Designing a minibinder against a ParB family partition protein

The target is a ParB/RepB/Spo0J family partition protein from Actinomycetota: MAPSERGAGRGLGALIPTGGQVGGGYREIAVASIVPNTHQPRSSFEEEPLDALADSIGRLGVLQPVLVRQIEPDRFELIAGERRWRAAKRAGLQAIPALVRSAQDQESLEEALVENLHREDLNPLEEAAAYLQLQQDFGLTQQAVATRVGRSRAAVTNATRLLQLPGEVQELIAARRLSAGHGRALAGVADASEQLSLARQVVGEGWSVRQLEEHLRSPGAAPEAGGASAAPKQVRQPDEAPSGAVASESALLELENLLAEYLSTTVRVEIGERKGRLTVEFADLDDLERIYHLVTR

The starting binder has 79 residues: MSEREREREELAEGLLEALFEMLKEILEESGLPDIEITIDMREHEDNSFTLTIEFEPPEDSDGVLDFVYALVAAVKKKR

The two are predicted to dock like this:
Amino acid sequence: MAPSERGAGRGLGALIPTGGQVGGGYREIAVASIVPNTHQPRSSFEEEPLDALADSIGRLGVLQPVLVRQIEPDRFELIAGERRWRAAKRAGLQAIPALVRSAQDQESLEEALVENLHREDLNPLEEAAAYLQLQQDFGLTQQAVATRVGRSRAAVTNATRLLQLPGEVQELIAARRLSAGHGRALAGVADASEQLSLARQVVGEGWSVRQLEEHLRSPGAAPEAGGASAAPKQVRQPDEAPSGAVASESALLELENLLAEYLSTTVRVEIGERKGRLTVEFADLDDLERIYHLVTR
Amino acid sequence: MSEREREREELAEGLLEALFEMLKEILEESGLPDIEITIDMREHEDNSFTLTIEFEPPEDSDGVLDFVYALVAAVKKKR
């Protein structure tokens, strides 16, 4: 069995700040070096079975880092993420990702998490987990997250929905059996059992994202043929291009190209189930002035 | 406030008004006056801007594609 060391072994954790100082940062920390926060006992941990979380963590790893502070050179106290830490222990993980908070510098931890998003080997679930952590642990709004990471607000919202999918669906996304586009389409389905059933059908029959979206619009109509577009790993898709017929995709591309040429800037056109969205990017004031004069002619 | 900041606000307001009028004209000429349009512009911290136009046809209509085709035609006329 050849070792399949993932590039994640050299992530931000490998750039740990020089030891001994009260520096923060994103890094991998031994599970055994973490102690729980004993000053705030939690007696209501019965809501979800820890075993299910541990099983998910064993298959996907810990996607959302725990938040800790260093209390001794090799000991860290949990600030947040006790369920994840307990589940990681139960799953037998030796190390988990952590954000080490110094007493003084929340901003540097936020920056470390944002820098982690620049890794080229980041899968869609890891990206979503980072967005969620910026909101939950650092108090950013979805708009602030989008600004900080250079994405649209809708892209941030849609990415975090992937984490609400059933664990088996998330595993299929991590294994590249489903694309992020498939995951976004499935996130629109209200019933988790239906989400899982559709995901299995998409994988088993080789549906494209378009075929899945068409099925969701007309549940009684079976897709004509199995498309195999789920095979490639993730492309950096334009923001959430909703699907339609092939002819409508061609018209969207034509509109994007015409507007981009006319305005000399980046244009995206998206067609959803009942809405369309057109997005135009302006680089600066000169760009805005130029486009204003083009439009007002 | 600086002269450039005032200029940005005036241009952004002017662009939004001009776009709204242009889109209404396109919709009327194309027989699609019932499509609801929302226009928003956001300024980012790096002084870039994002303009977002959402359009929603009436509930019984598949007018989104019709509007896309109308926009294509209008842009071709302006060149």
């Amino acid at each position: 069995m050849a070792p399949s060391e993932r590039g994640a072994g050299r992530g931000l954790g490998a750039l740990i700040p020089t030891g001994g100082q009260v520096g923060g940062g994103y890094r991998e920390i031994a599970v055994a070096s973490i102690v729980p926060n004993t000053h705030q006992p939690r007696s209501s941990f019965e809501e979800e079975p820890l075993d299910a979380l541990a099983d998910s963590i064993g298959r996907l790893g810990v996607l959302q880092p725990v938040l800790v502070r260093q209390i001794e050179p090799d000991r860290f106290e949990l600030i947040a993420g006790e369920r994840r830490w307990r589940a990681a222990k139960r799953a037998g993980l030796q190390a988990i990702p952590a954000l080490v908070r110094s007493a003084q510098d929340q901003e540097s931890l936020e920056e470390a998490l944002v820098e982690n998003l620049h890794r080229e080997d980041l899968n869609p679930l890891e990206e979503a987990a980072a967005y969620l952590q910026l909101q939950q642990d650092f108090g950013l709004t979805q708009q602030a997250v989008a600004t900080r990471v250079g994405r649209s607000r809708a892209a941030v919202t849609n990415a975090t929905r992937l984490l609400q999918l059933p664990g088996e669906v998330q595993e299929l996304i991590a294994a590249r059996r489903l694309s992020a586009g498939h995951g976004r389409a499935l996130a629109g389905v209200a019933d988790a059992s239906e989400q899982l059933s559709l995901a299995r059908q998409v994988v088993g029959e080789g549906w494209s994202v378009r075929q899945l979206e068409e099925h969701l619009r007309s549940p009684g109509a079976a897709p004509e043929a199995g498309g195999a577009s789920a095979a490639p790993k993730q492309v950096r898709q334009p923001d959430e291009a909703p699907s339609g017929a092939v002819a409508s995709e061609s018209a969207l591309l034509e509109l994007e190209n015409l507007l981009a040429e006319y305005l000399s800037t980046t244009v995206r056109v998206e067609i959803g189930e009942r809405k369309g969205r057109l997005t135009v990017e302006f680089a600066d004031l000169d760009d805005l002035e130029r486009i204003y004069h083009l439009v007002t002619r | 406030m600086s002269e450039r900041e005032r200029e940005r606000e005036e241009l952004a307001e002017g662009l939004l008004e001009a776009l709204f009028e242009m889109l209404k004209e396109i919709l009327e000429e194309s027989g699609l006056p019932d499509i609801e349009i929302t226009i928003d512009m956001r300024e980012h911290e790096d002084n870039s801007f994002t303009l977002t136009i959402e359009f929603e046809p009436p509930e019984d209509s598949d007018g989104v594609l019709d509007f896309v085709y109308a926009l294509v035609a209008a842009v071709k006329k302006k060149r």

The site lies near the target's C-terminus. The binder's second strand pairs with the target strand running from G276 to F282. Its first helix rests against target L285, L288, Y292 and V295, and its second helix follows the target helix from S248 to Y262. All structures and binding effects described here are computed, and none is measured. Each trial edits the binder and is compared with the incumbent, the best design so far.

Trial 1. Problem: Binder F55, in the second strand, shares a backbone hydrogen bond with target G276 and packs against G276 and R277. What does F to H at position 55 do? Solution: The variant is far less likely to bind, by the model, and is dropped. It cannot be placed reliably on the target. Histidine is smaller and more polar than phenylalanine, so this position may need a substantial hydrophobic ring.

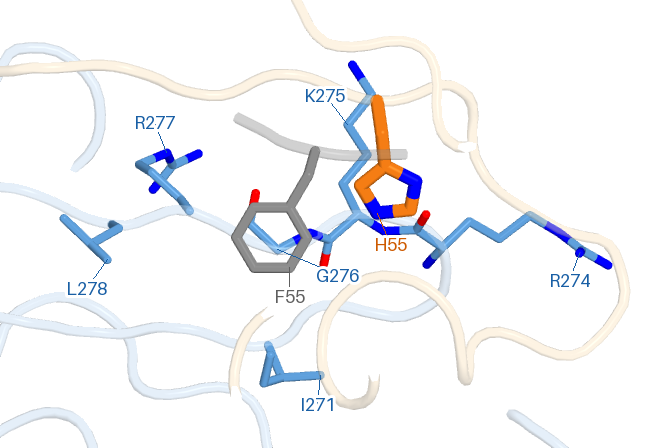
F to H at binder position 55 near target G276, R277 and L278, with the old side chain gray, the new one orange and target residues blue. Only one of the repeated predictions is pictured each time, with dashes for its possible hydrogen bonds; some don't hold up in repeat predictions, and the text doesn't count them.

Trial 2. Problem: The edits are L to A at position 11, V to L at position 64 and K to R at position 78. The old helical residues touch target L285, L288, E289 and Y292 (L11), I271 and K275 (V64), and Y262 (K78). How does the variant compare? Solution: Predicted affinity is about the same, and the incumbent stays. The pose shifts, binder A11 and R78 only graze the target, and L64 adds target R274. Gains and losses may cancel, or each may matter little.

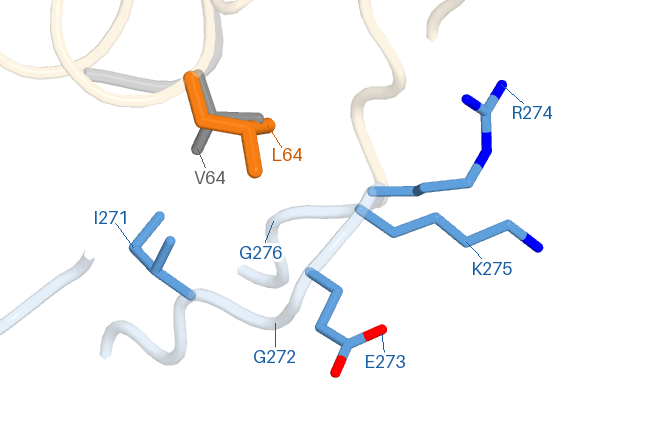
V to L at binder position 64, beside target I271, R274 and K275.

Trial 3. Problem: Binder L19 touches target V295, E54 forms a salt bridge with target R277, and L71 touches target L255. What follows from L to I at position 19, E to K at position 54 and L to M at position 71? Solution: The combination is expected to reduce affinity and is discarded. Binder I19 has no stable contact, K54 merely brushes R277, and M71 keeps L255. Binder L15 loses target F282, while E56 gains a salt bridge to target K275. Poorer helix packing or a positive charge beside R277 could be responsible, but no edit is isolated.

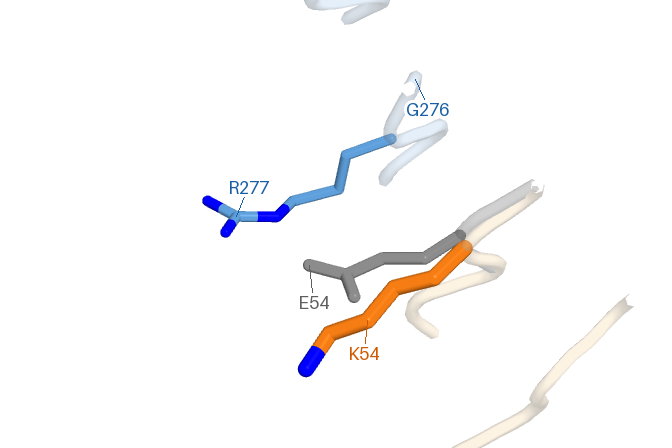
E to K at binder position 54, with target G276 and R277.

Trial 4. Problem: Binder F49, in the second strand, hydrogen-bonds to the backbone of target F282 and packs against F282, D284 and L288. What is the effect of F to A at position 49? Solution: The calculation shows no real preference, so the incumbent remains. In a shifted pose, A49 loses D284 and L288 but keeps F282 and the hydrogen bond. Strand pairing probably matters more here than the ring.

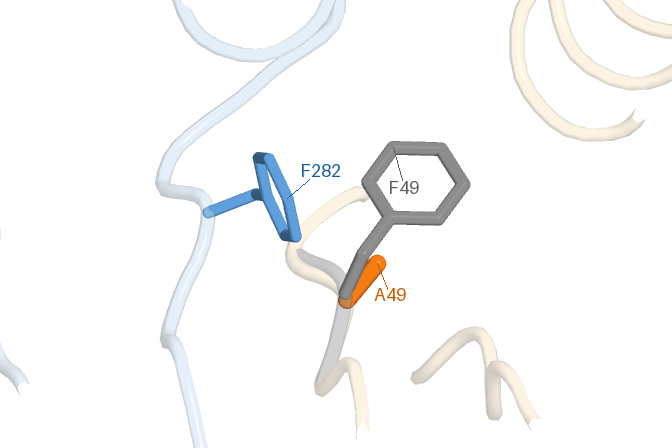
F to A at binder position 49, next to target F282.

Trial 5. Problem: Binder R42, in the first strand, has no lasting contact with the target. How does R to M at position 42 fare? Solution: It is expected to be about as strong a binder, and is not kept. The pose moves, but M42 also stays clear of the target, which probably explains why removing the charge matters little.

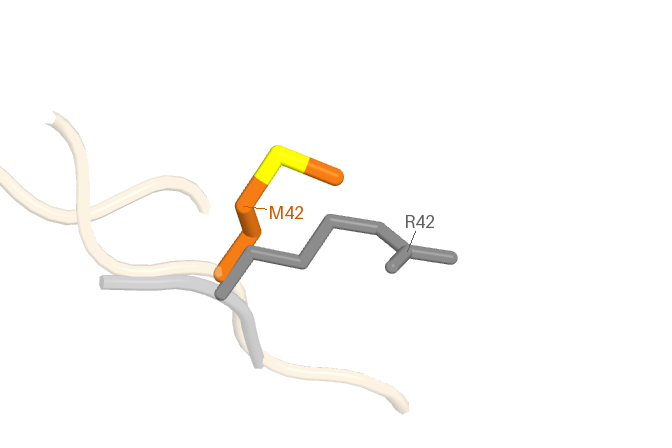
R to M at binder position 42, with no target residue close enough to be drawn.

Trial 6. Problem: Binder M41 packs against target L288, loop residue P57 grazes target R274, and L71 contacts target L255. What comes of M to F at position 41, P to E at position 57 and L to K at position 71? Solution: The calculation strongly disfavors the set, and the incumbent holds. No trustworthy pose emerges. A charged lysine against hydrophobic L255 is a plausible cause, though crowding by the new ring or a loop loosened by losing proline could contribute.

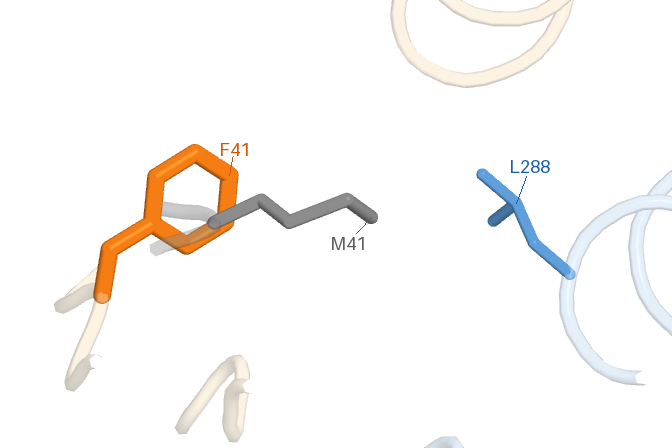
M to F at binder position 41, near target L288.

Trial 7. Problem: Binder A12, in the first helix, only just reaches target L288. What happens with A to F at position 12? Solution: Predicted affinity hardly changes, and the edit is left behind. As the pose shifts, F12 packs against L288 and binder F49 gains target L285, but binder L15 loses target F282 and V295. The added bulk seems to trade one set of hydrophobic contacts for another.

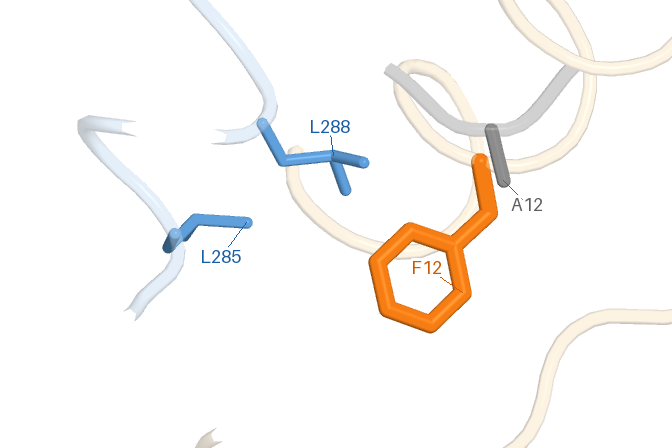
A to F at binder position 12, with target L285 and L288.

Trial 8. Problem: Binder E54, in the second strand, lies against target R277 and forms a salt bridge with it. What does E to V at position 54 do? Solution: The variant is about equally likely to bind, by the model, and the incumbent stays. V54 touches target K275 instead. The salt bridge appears dispensable, perhaps because valine's preference for strands offsets its loss.

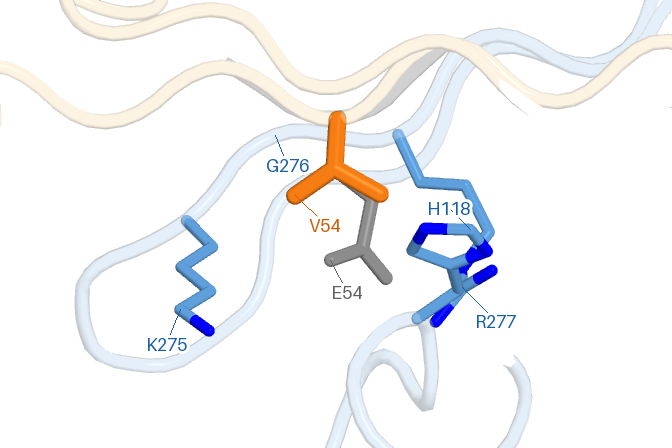
E to V at binder position 54, among target H118, K275, G276 and R277.

Trial 9. Problem: Binder F55 pairs with the backbone of target G276 and contacts G276 and R277. How does F to W at position 55 compare? Solution: The edit is expected to enhance affinity, and the variant becomes the incumbent. W55 keeps those contacts and adds target L278. The larger ring probably buries more hydrophobic surface, which also fits the poor showing of histidine.

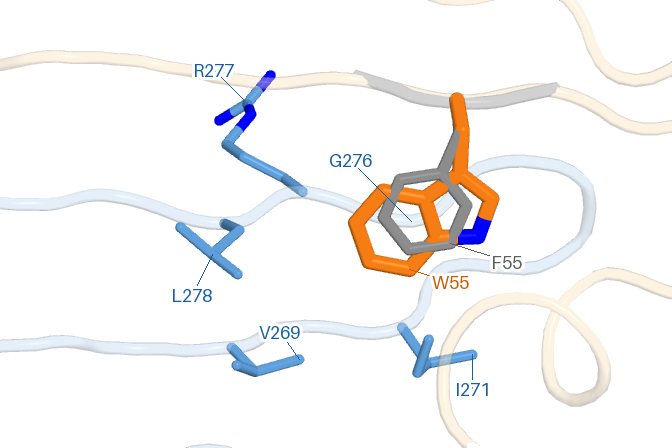
F to W at binder position 55, with target V269, I271, G276, R277 and L278.

Trial 10. Problem: The edits are F to S at position 49, L to I at position 71 and R to Q at position 79. Binder F49 touches target F282, D284 and L288, L71 touches target L255, and terminal R79 has no consistent partner. What is the result? Solution: Predicted affinity is essentially level, so none is carried forward. Binder S49 keeps F282 and its backbone bond, I71 gains target L259 as V75 loses it, and Q79 brushes target Y262. Position 49 again seems to tolerate a small residue, and isoleucine preserves the hydrophobic character of position 71.

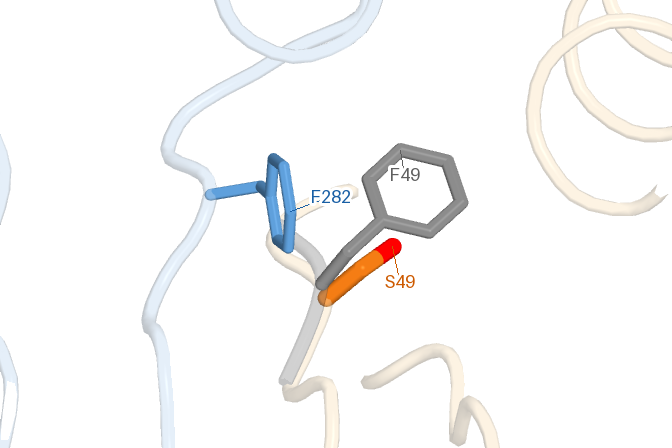
F to S at binder position 49, beside target F282.

Trial 11. Problem: Binder L15 packs against target F282, Y292 and V295. Binder L51 pairs with the backbone of target V280 and touches V280 and F282, and the backbone of S61 bonds to target R274. What follows from L to V at position 15, L to P at position 51 and S to P at position 61? Solution: This is expected to be a much weaker binder and is set aside. The model finds no dependable pose. Proline lacks the amide hydrogen used in strand pairing, making P51 the leading suspect, although the shorter V15 and rigid P61 may share the blame.

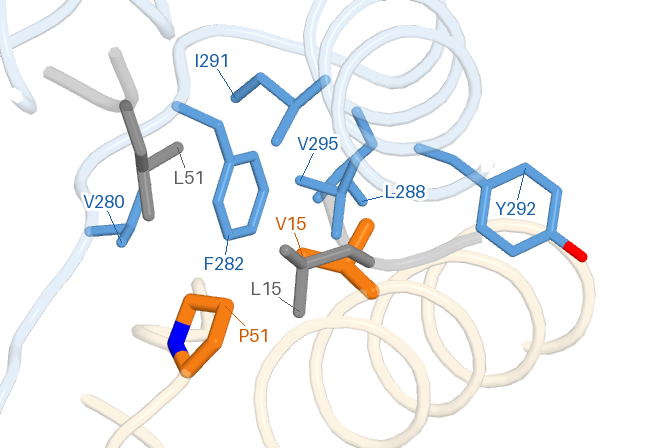
L to V at binder position 15 and L to P at position 51, with target V280, F282, L288, Y292 and V295.

Trial 12. Problem: Binder loop residue E59 hydrogen-bonds through its backbone to target R274. What is the effect of E to Y at position 59? Solution: Predicted affinity is far lower, and the incumbent is retained. Y59 barely reaches R274 and the pose shifts. Binder F49 loses target L288 and L51 loses its packing on target V280, though L15 gains L288 and E54 gains a salt bridge to target K275. A small acidic residue may suit this basic neighborhood better than a bulky ring, but the contacts do not fully explain so large a drop.

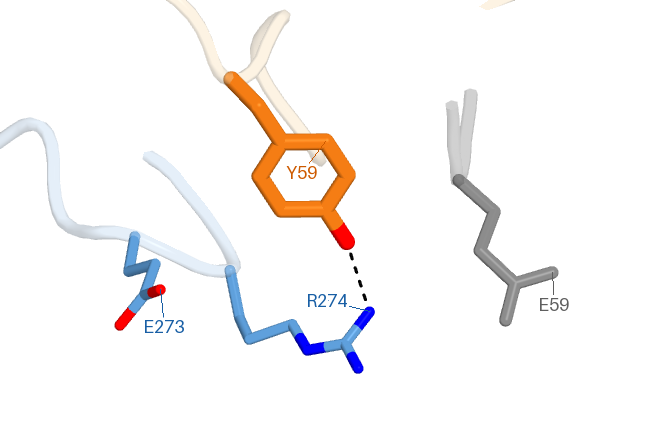
E to Y at binder position 59, near target E273 and R274.

Trial 13. Problem: Binder L15 contacts target F282, Y292 and V295, F49 contacts target F282, D284 and L288, and E54 bridges to target R277. What comes of L to N at position 15, F to Y at position 49 and E to T at position 54? Solution: The variant is disfavored by the calculation and is dropped. In a shifted pose, binder N15 keeps only Y292, Y49 swaps L288 for L285, and T54 touches target K275. Binder L11 and L19 also lose contacts. Since positions 49 and 54 have each tolerated a single edit, polar asparagine in a hydrophobic patch is the likeliest cause.

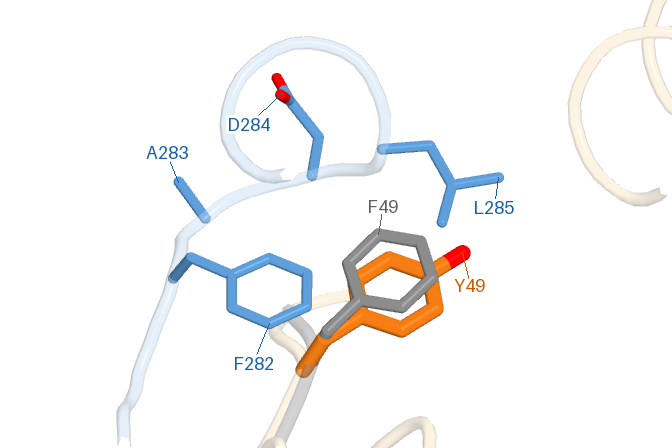
F to Y at binder position 49, with target F282, A283, D284 and L285.

Trial 14. Problem: The edits are E to R at position 7, E to L at position 54 and V to L at position 64. Binder E7, in the first helix, has no regular partner, E54 bridges to target R277, and V64 touches target I271, R274 and K275. How does the variant fare? Solution: It is more likely to bind, by the model, and takes over as incumbent with all three edits. The pose shifts, binder R7 forms a salt bridge with target E289, L54 packs against R277, and L64 keeps the same partners. Reversing the charge beside an acidic helix plausibly helps, but the credit cannot be divided.

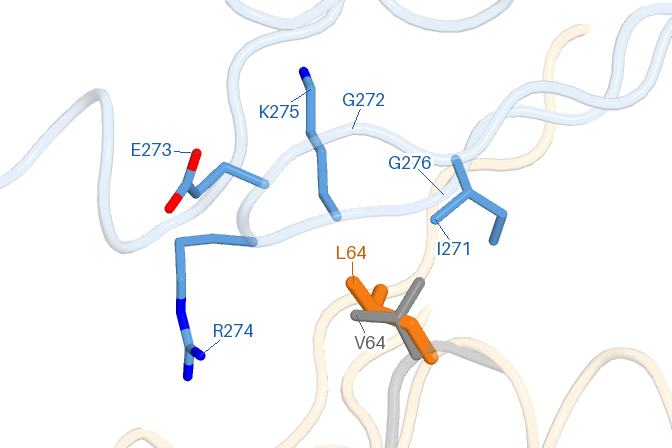
V to L at binder position 64, among target I271, R274, K275 and G276.

Trial 15. Problem: Binder T38, in the first strand, makes no stable contact, N47 skims target A283, D284 and L285, and V72 packs against target E254, L255 and L258. What happens with T to F at position 38, N to K at position 47 and V to S at position 72? Solution: Predicted affinity is higher, and all three edits pass into the new incumbent. In a shifted pose, binder F38 reaches target G11, H118, V149 and G150, while K47 and S72 touch only lightly. Binder R7 adds target L285 and a salt bridge to D286. The new surface covered by F38 may outweigh the packing lost at position 72, though no edit is tested alone.

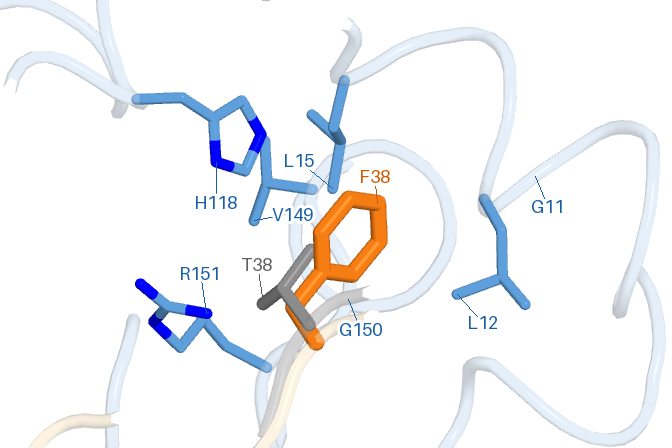
T to F at binder position 38, with target G11, H118, V149 and G150.

Trial 16. Problem: Binder A18, in the first helix, lightly touches target T296. What does A to N at position 18 do? Solution: The edit is expected to leave affinity much as it is, and is not adopted. N18 packs against T296, but binder L19 loses target V295, F38 loses target G150, and E59 loses a hydrogen bond to the backbone of target G181. The local gain may simply be offset elsewhere.

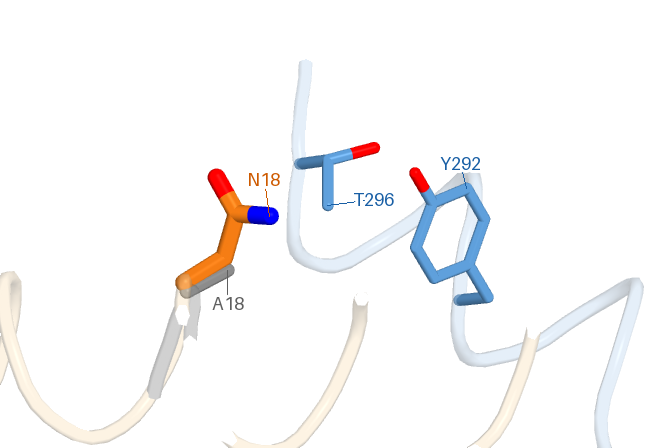
A to N at binder position 18, beside target Y292 and T296.

The best design overall comes from trial 15 and carries R7, F38, K47, L54, W55, L64 and S72. Its modelled interface is confident, and it is expected to be a much stronger binder than the start.

Its sequence is: MSERERRREELAEGLLEALFEMLKEILEESGLPDIEIFIDMREHEDKSFTLTILWEPPEDSDGLLDFVYALSAAVKKKR

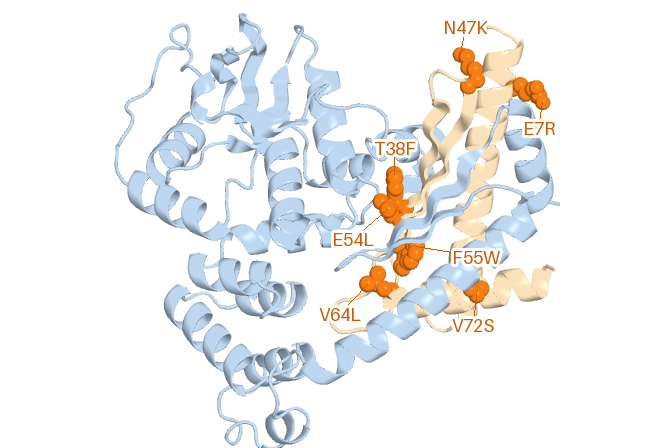
The whole final complex, with the target pale blue, the binder pale orange and side chains that differ from the start as orange spheres.

For this target, the predictions favor a binder strand whose positions 49, 51, 53 and 55 pair with the backbone of target F282, V280, L278 and G276. Position 55 does best with a large hydrophobic ring, the only gain traced to a single edit. Position 49 accepts small residues, and position 54 needs no salt bridge. On either side, the favored designs keep hydrophobic residues at binder 15 and 19, facing target V295, and at 64, 68, 71 and 75, along target I271, L255 and L258.

The calculations also favor glutamate at binder 59, which in the final model forms a salt bridge with target R184. Arginine at binder 7, near target D286 and E289, and phenylalanine at 38, near target H118 and V149, appear in favored combinations. The predictions argue against histidine at 55 and tyrosine at 59. On evidence from combined edits only, they also caution against proline in the pairing strand, lysine at 54 or 71, and a shorter or polar side chain at 15.